User: The target is a PqqD family protein from Sphingomonas, or possibly one domain of it: MTDTLWQRTDKWVGTEVEDSFVMINLETGTYLTLNATANAVWDVLETPQTQDAVEAALLARFDVMPTDCTTAVTSLLAKMHDMKIAGPV

The starting design is an 84-residue minibinder: HLSEDELFEERFAKFERKFYKVLEQYRKKRGNMSDETFRQHRRDLKETLRLLRLYFKGEADEETERKLREEILLYHRKRKLGNQ

The predicted pose of the binder on its target:
């Protein structure tokens, strides 16, 4: 099947402050924080990546079982897409 | 010697400056953003930075803290643990 490439948008900007990774939407002022896993996905999506590549990056950094990683990344990519943080390119 | 409050203000000012700088760059990339749209985006950013400042100072009200927690999207597993 065709591998979808995901990439973060440029309307969200994130940086660390006071031990939290804070993201703000430049068009709405909406904000959120990312935990370590979501921050890792955000970092990986600076360039276009397949979901498999995102999962591989997380498996290299975190102590998780592959099936748990797939579940988490699937859910996180869907949430990032809904919030316009990242999407198919 | 700077007090803890003064050190926080310096760190937070750097944080604020980054977002305002990136908002200016975002306007340039869009090329056709009207002055009115830009001012609205800047007002929204300013309010968010105000709330975040209160949050990190420990002065945020309960609603502000709840909103921040609701915006954390994740779940994150370091490992499976339990007596299973």
């Amino acid at each position: 099947m065709t591998d979808t490439l995901w990439q973060r948008t440029d309307k969200w900007v994130g940086t660390e402050v006071e031990d939290s990774f804070v993201m703000i939407n430049l068009e709405t002022g909406t904000y959120l924080t990312l935990n370590a896993t979501a921050n890792a996905v955000w970092d990986v999506l600076e360039t276009p990546q397949t979901q498999d590549a995102v999962e591989a990056a997380l498996l290299a950094r975190f102590d998780v079982m592959p099936t748990d990683c797939t579940t988490a990344v699937t859910s996180l990519l869907a949430k990032m897409h809904d919030m316009k943080i990242a999407g198919p390119v | 010697h700077l007090s803890e409050d003064e050190l926080f203000e310096e760190r937070f000012a750097k944080f604020e400056r980054k977002f305002y700088k990136v908002l200016e760059q975002y306007r340039k990339k869009r090329g056709n953003m009207s002055d009115e749209t830009f001012r609205q985006h800047r007002r929204d950013l300013k309010e968010t930075l105000r709330l975040l400042r209160l949050y990190f100072k420990g002065e945020a009200d309960e609603e502000t803290e709840r909103k921040l927690r609701e915006e954390i999207l994740l779940y994150h597993r370091k490992r499976k643990l339990g007596n299973q």

How does it sit on the target?

Expert: Its first two helices lie across the target's strands. Binder F15, F19, L45, T48, L52 and F56 cover a largely nonpolar surface formed by target V13, T15, V17, V22, I24 and Y31. Around the edge, binder R11, K29 and R30 form salt bridges with target E18, D10 and E27, respectively. Every structure and binding outcome here is a computer prediction, not a measurement.

User: Suppose someone swaps in F56I on the binder. Is that an upgrade for binding?

Expert: No, a large predicted downgrade. F56, on helix 2, rests against target V17, E18, S20 and V22. With isoleucine, no reliable pose emerges, perhaps because the smaller, branched side chain cannot span that patch. The starting design remains the current lead.

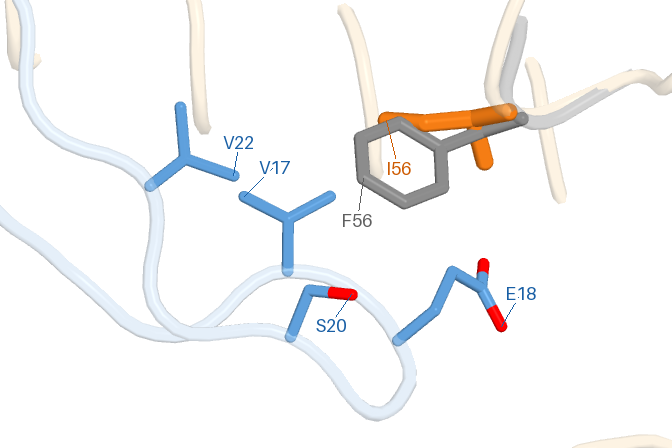
F56I beside target V17, E18, S20 and V22, with the old side chain gray, the new one orange and target residues blue. In every panel, a dashed line is a polar contact in that particular model; only those that persist from model to model count as bonds in the text.

User: Does F19E help or hurt?

Expert: It hurts badly in the prediction. F19, on helix 1, covers target V13, T15 and I24, and the mutant cannot be placed with confidence. Burying a negative charge on that mostly nonpolar surface is probably costly.

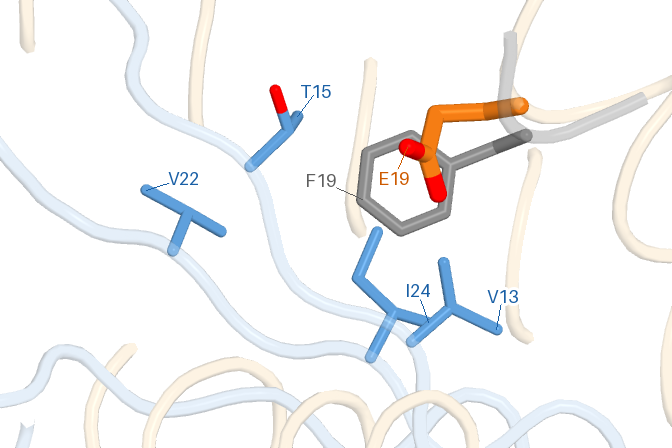
F19E with target V13, T15, V22 and I24.

User: Could H41K tighten the binder's hold on the target?

Expert: No, it is predicted to reduce binding. H41, on helix 2, touches target E27 and hydrogen-bonds to its backbone. Lysine keeps both contacts and adds a salt bridge, but binder R30 switches from target E27 to D10, and binder D44 leaves target T28. That rearrangement may outweigh the gains, which include binder I72 reaching target K79.

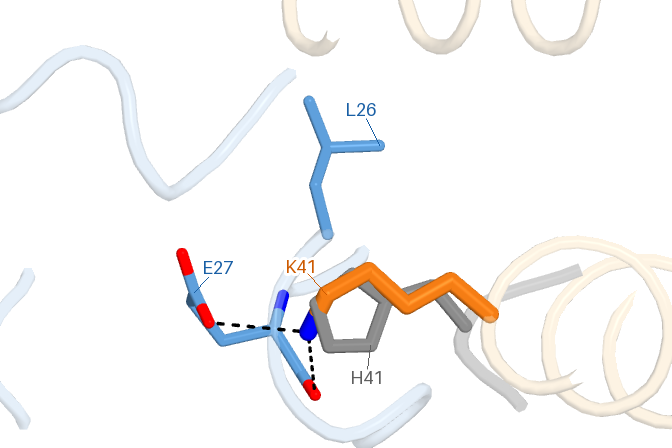
H41K near target L26 and E27.

User: Should I expect K29Y to boost binding?

Expert: No, expect a steep decline. K29, on helix 1, pairs with target D10, while the mutant has no dependable pose. The lost charge or the bulky ring could be responsible; this round cannot separate them.

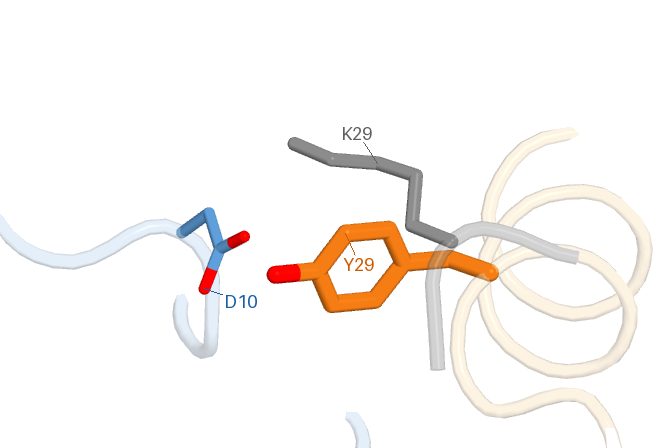
K29Y beside target D10.

User: Is the interaction likely to be reinforced by Y26H?

Expert: No, it is predicted to be severely undermined. Y26, on helix 1, lies against target loop residues D10, K11, L26 and E27, and hydrogen-bonds to E27. Histidine leaves the pose uncertain, possibly because it is too short to bridge both loops.

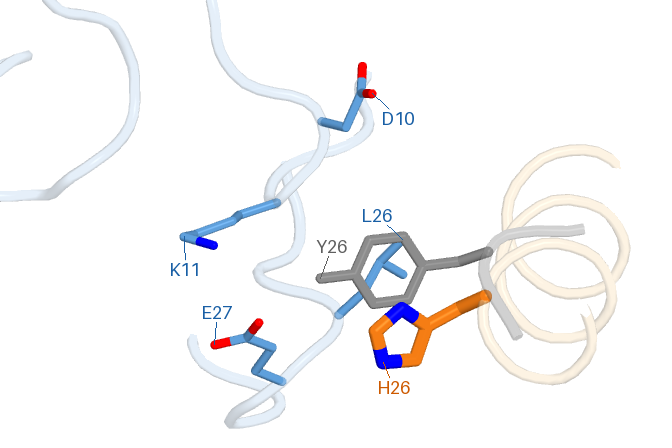
Y26H among target D10, K11, L26 and E27.

User: Rate L49S as positive, negative or null for affinity.

Expert: Strongly negative, by the prediction. L49, on helix 2, only grazes target I24, so that contact hardly explains why serine gives no convincing pose. Leucine may support the binder's own fold.

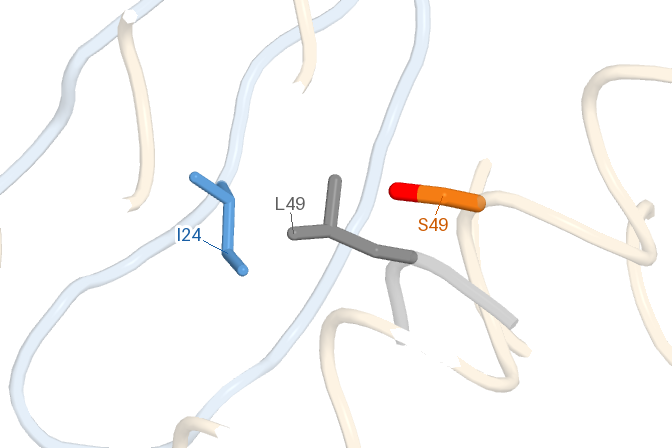
L49S near target I24.

User: Suppose F56K goes in. Is that an upgrade?

Expert: No, a large predicted downgrade. The ring's fit against target V17, E18, S20 and V22 gives way to an unresolved pose. As both lysine and isoleucine fall short, this patch seems to prefer a broad aromatic face.

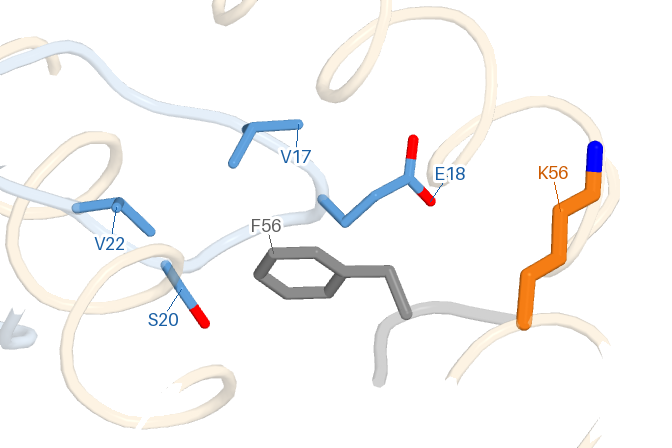
F56K with target V17, E18, S20 and V22.

User: Does T48L help or hurt?

Expert: It is predicted to hurt greatly. T48, on helix 2, nestles against target I24 and Y31 and hydrogen-bonds to the backbone of G29. Leucine is larger and has no hydroxyl, either of which could explain the lack of a reliable pose.

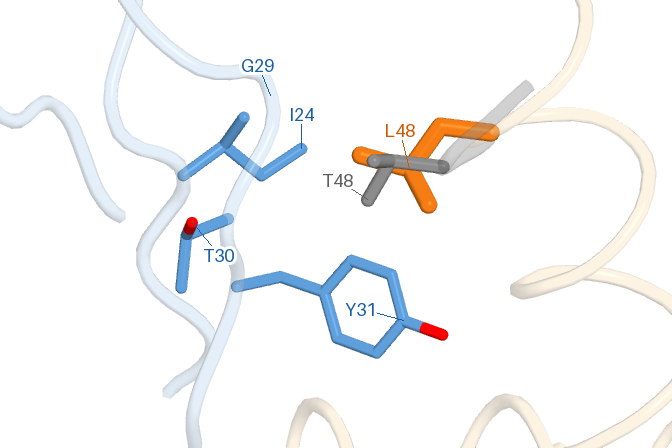
T48L beside target I24, G29, T30 and Y31.

User: Could Y75I strengthen binding?

Expert: No, predicted binding falls. Y75, in the loop after helix 3, just brushes target T37 and A72, yet the mutant's placement is uncertain. Such light contacts offer little explanation.

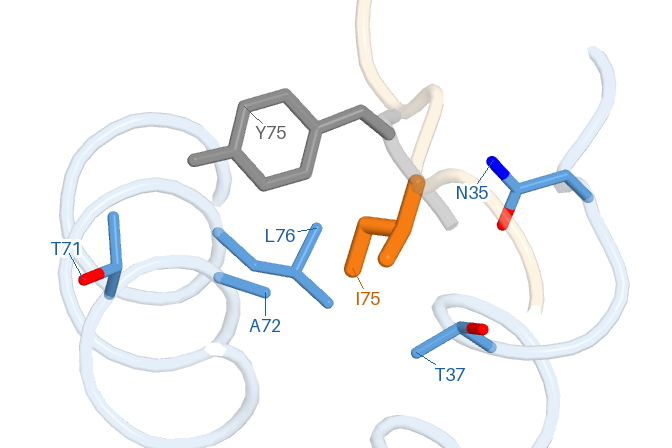
Y75I near target N35, T37, T71, A72 and L76.

User: Should I expect L73A to boost binding?

Expert: Yes, a boost is predicted. Binder loop residue L73 only skims target L32, L76, K79 and I85, and alanine makes no lasting contact. Trimming a poorly seated side chain may let the loop settle, though the contacts don't establish that. The L73A variant becomes the current lead.

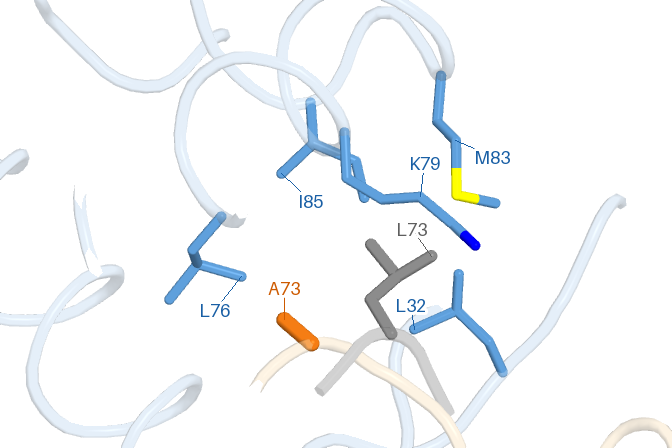
L73A with target L32, L76, K79, M83 and I85.

User: Is R30N likely to reinforce the interaction?

Expert: No, it sharply undermines the modelled interaction. In the current lead, R30 on helix 1 forms a salt bridge with target D10. Asparagine yields no trustworthy pose, plausibly because it lacks both the charge and the reach.

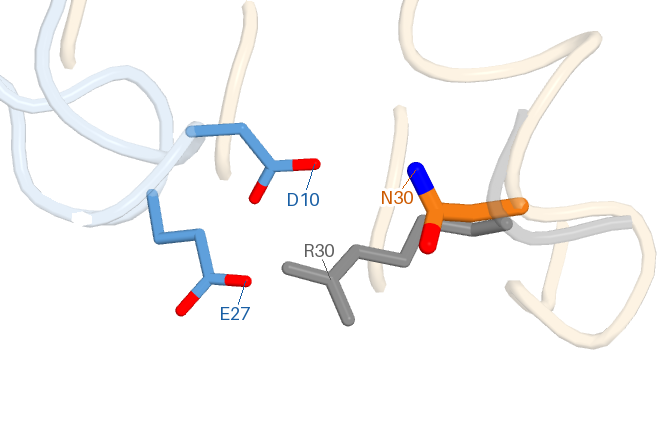
R30N near target D10 and E27.

User: Rate R11H for affinity: positive, negative or null?

Expert: Negative, as computed. R11, on helix 1, pairs with target E18, whereas the shorter, mostly neutral histidine holds no steady contact. The lost salt bridge probably outweighs a new contact between binder I72 and target K79.

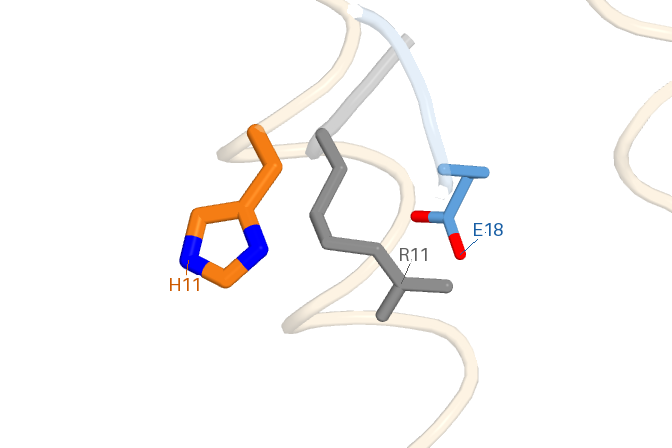
R11H beside target E18.

User: Suppose someone swaps in L74E. Is that an upgrade?

Expert: No, a predicted downgrade. In the current lead, loop residue L74 leans on target T37 and A72, while glutamate finds no stable partner. The pose shifts, separating binder K67 from target Y31 and binder I72 from target L32. A nonpolar side chain here may help anchor the loop.

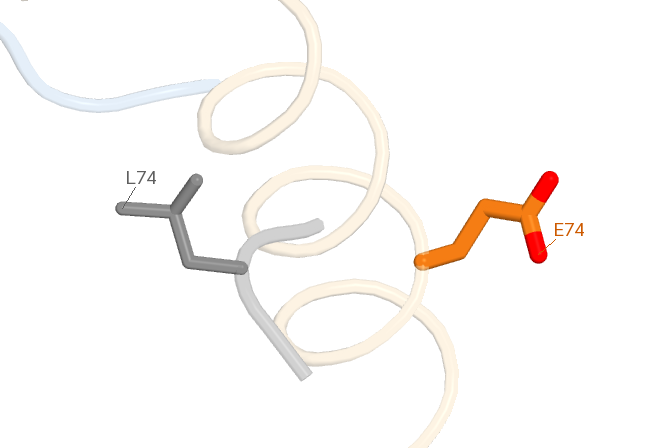
L74E, with no target residue near enough to be drawn.

User: Does L52Y help or hurt?

Expert: It hurts predicted binding severely. L52, on helix 2, sits against target V22 and I24. Tyrosine produces no credible pose, suggesting that its larger ring and polar tip fit this spot poorly.

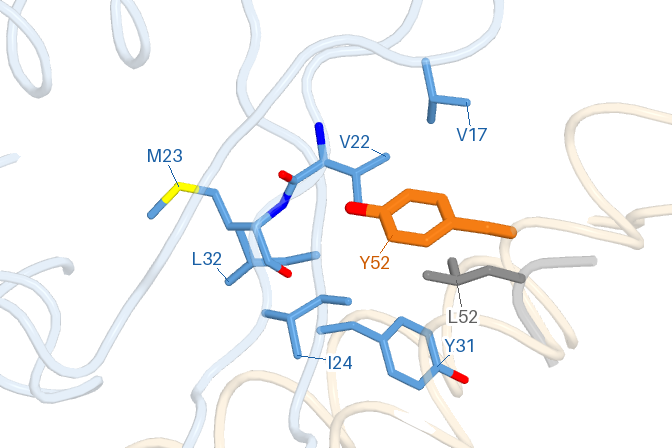
L52Y among target V17, V22, I24 and Y31.

User: Could K29Q boost the binder's affinity?

Expert: No, predicted binding stays about level, so the current lead stands. The salt bridge with target D10 dwindles to a faint touch. That charge pair therefore looks dispensable, and K29Y's decline more likely comes from the ring.

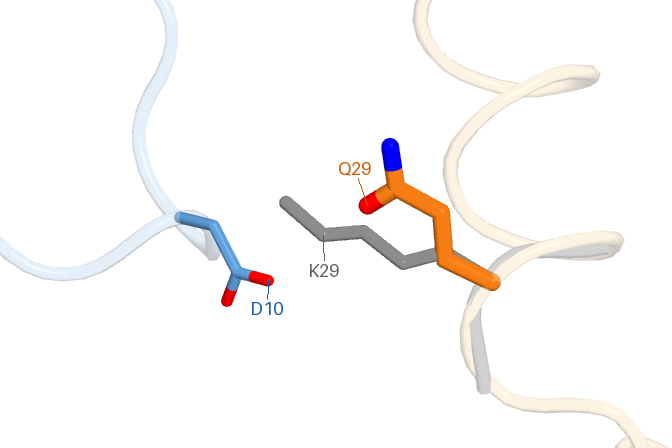
K29Q beside target D10.

User: Should I expect a boost from L52V?

Expert: No, expect a large decline. Leucine contacts target V22 and I24, but valine scarcely reaches V22, and binder D44 loses target T28. Binder E70 gains a backbone hydrogen bond to target T33, and binder I72 meets target L76 and K79, apparently without compensating. Taken with L52Y, this suggests leucine's size and shape matter.

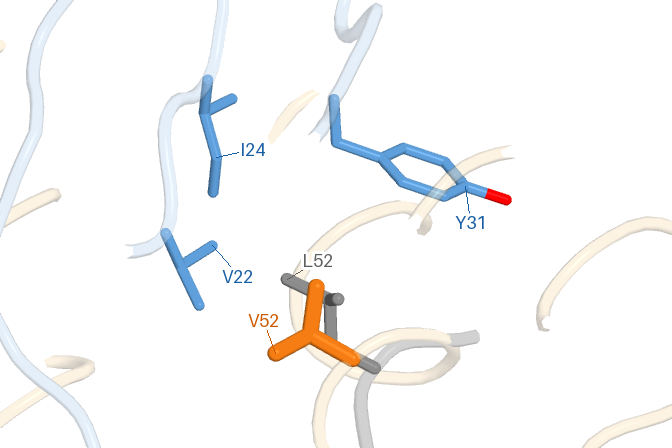
L52V with target V22, I24 and Y31.

User: Is the interaction likely to be reinforced by L68Y?

Expert: No, the prediction leaves it about as is. L68, on helix 3, contacts target Y31 and L32, with a backbone hydrogen bond to T33. Tyrosine lies against Y31 and T33 in a shifted pose where binder L52 loses target V22. It looks like an even trade, and the mutation is not kept.

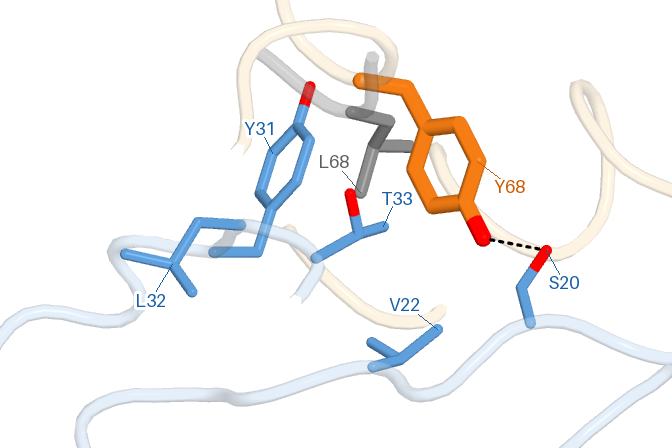
L68Y near target V22, Y31, L32 and T33.

User: Rate E71R as positive, negative or null for affinity.

Expert: Positive, by the prediction. E71, on helix 3, has no steady partner, whereas arginine rests on target Y31 and their backbones hydrogen-bond. The pose shifts: binder K18 gains target V13, binder L49 gains target I24, and binder L68 makes a backbone hydrogen bond to Y31. Meanwhile K18 loses its hydrogen bond to target T15, and binder L52 leaves target V22 and I24. Engaging the Y31 strand plausibly outweighs those losses. E71R joins L73A in the current lead.

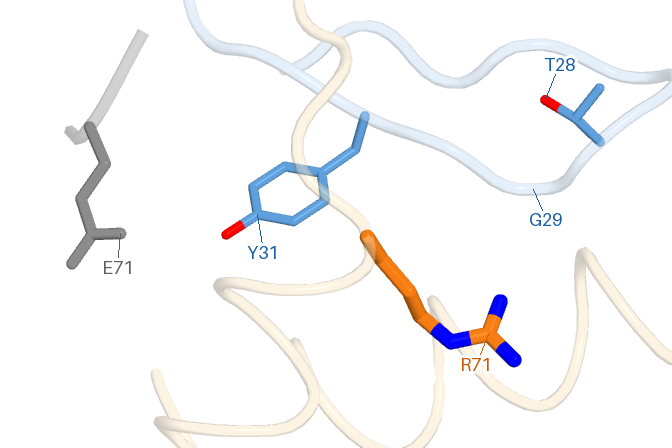
E71R with target T28, G29 and Y31.

User: Suppose I72N goes in. Is that an upgrade?

Expert: Yes, a predicted upgrade. Both side chains at this loop position touch target Y31, but with asparagine, binder A73 reaches target L32 and binder L74 reaches target M83. Asparagine tolerates more backbone shapes than isoleucine, which may help seat its neighbours. The mutation is kept.

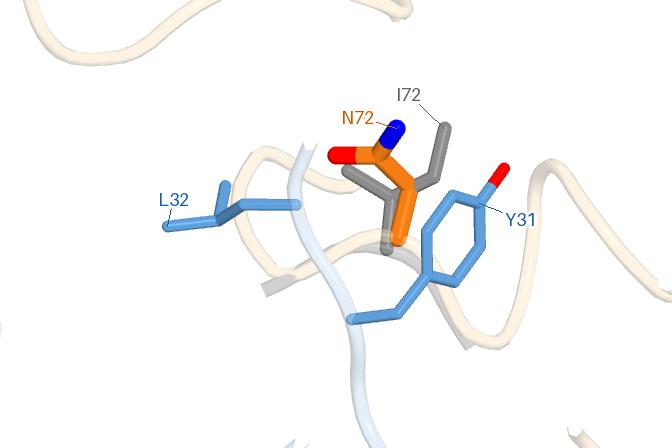
I72N beside target Y31 and L32.

User: Which design comes out best overall?

Expert: E71R/I72N/L73A, which is predicted to bind far better than the start and has a confidently modelled interface: HLSEDELFEERFAKFERKFYKVLEQYRKKRGNMSDETFRQHRRDLKETLRLLRLYFKGEADEETERKLRERNALYHRKRKLGNQ

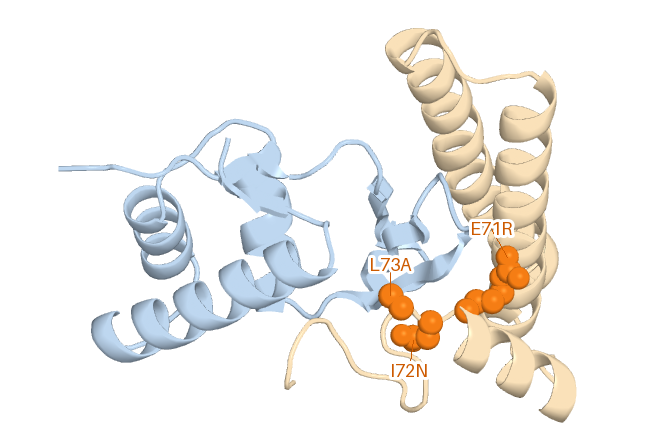
The whole complex, with the target pale blue, the binder pale orange and the E71R/I72N/L73A side chains as orange spheres.

User: What does this target want from a binder?

Expert: The predictions favor nonpolar cover over its strands, with aromatic rings at binder F19 and F56 and leucines at L49 and L52. They also favor a small hydroxyl-bearing side chain at binder T48 and a long aromatic one at Y26. For the target's acidic rim, they prefer arginines at binder R11 and R30 and histidine over lysine at H41, while K29 can give up its charge.

Around target Y31, L32 and M83, they favor binder R71, N72, a small A73 and a nonpolar L74, a stretch that hydrogen-bonds backbone to backbone with Y31. Each of those three mutations is judged only on the lead it enters. The predictions argue against putting charge on the nonpolar patch, resizing binder L52, shortening the rim arginines, placing a ring at K29 or trading Y75 for isoleucine. Even a residue that hardly meets the target can matter.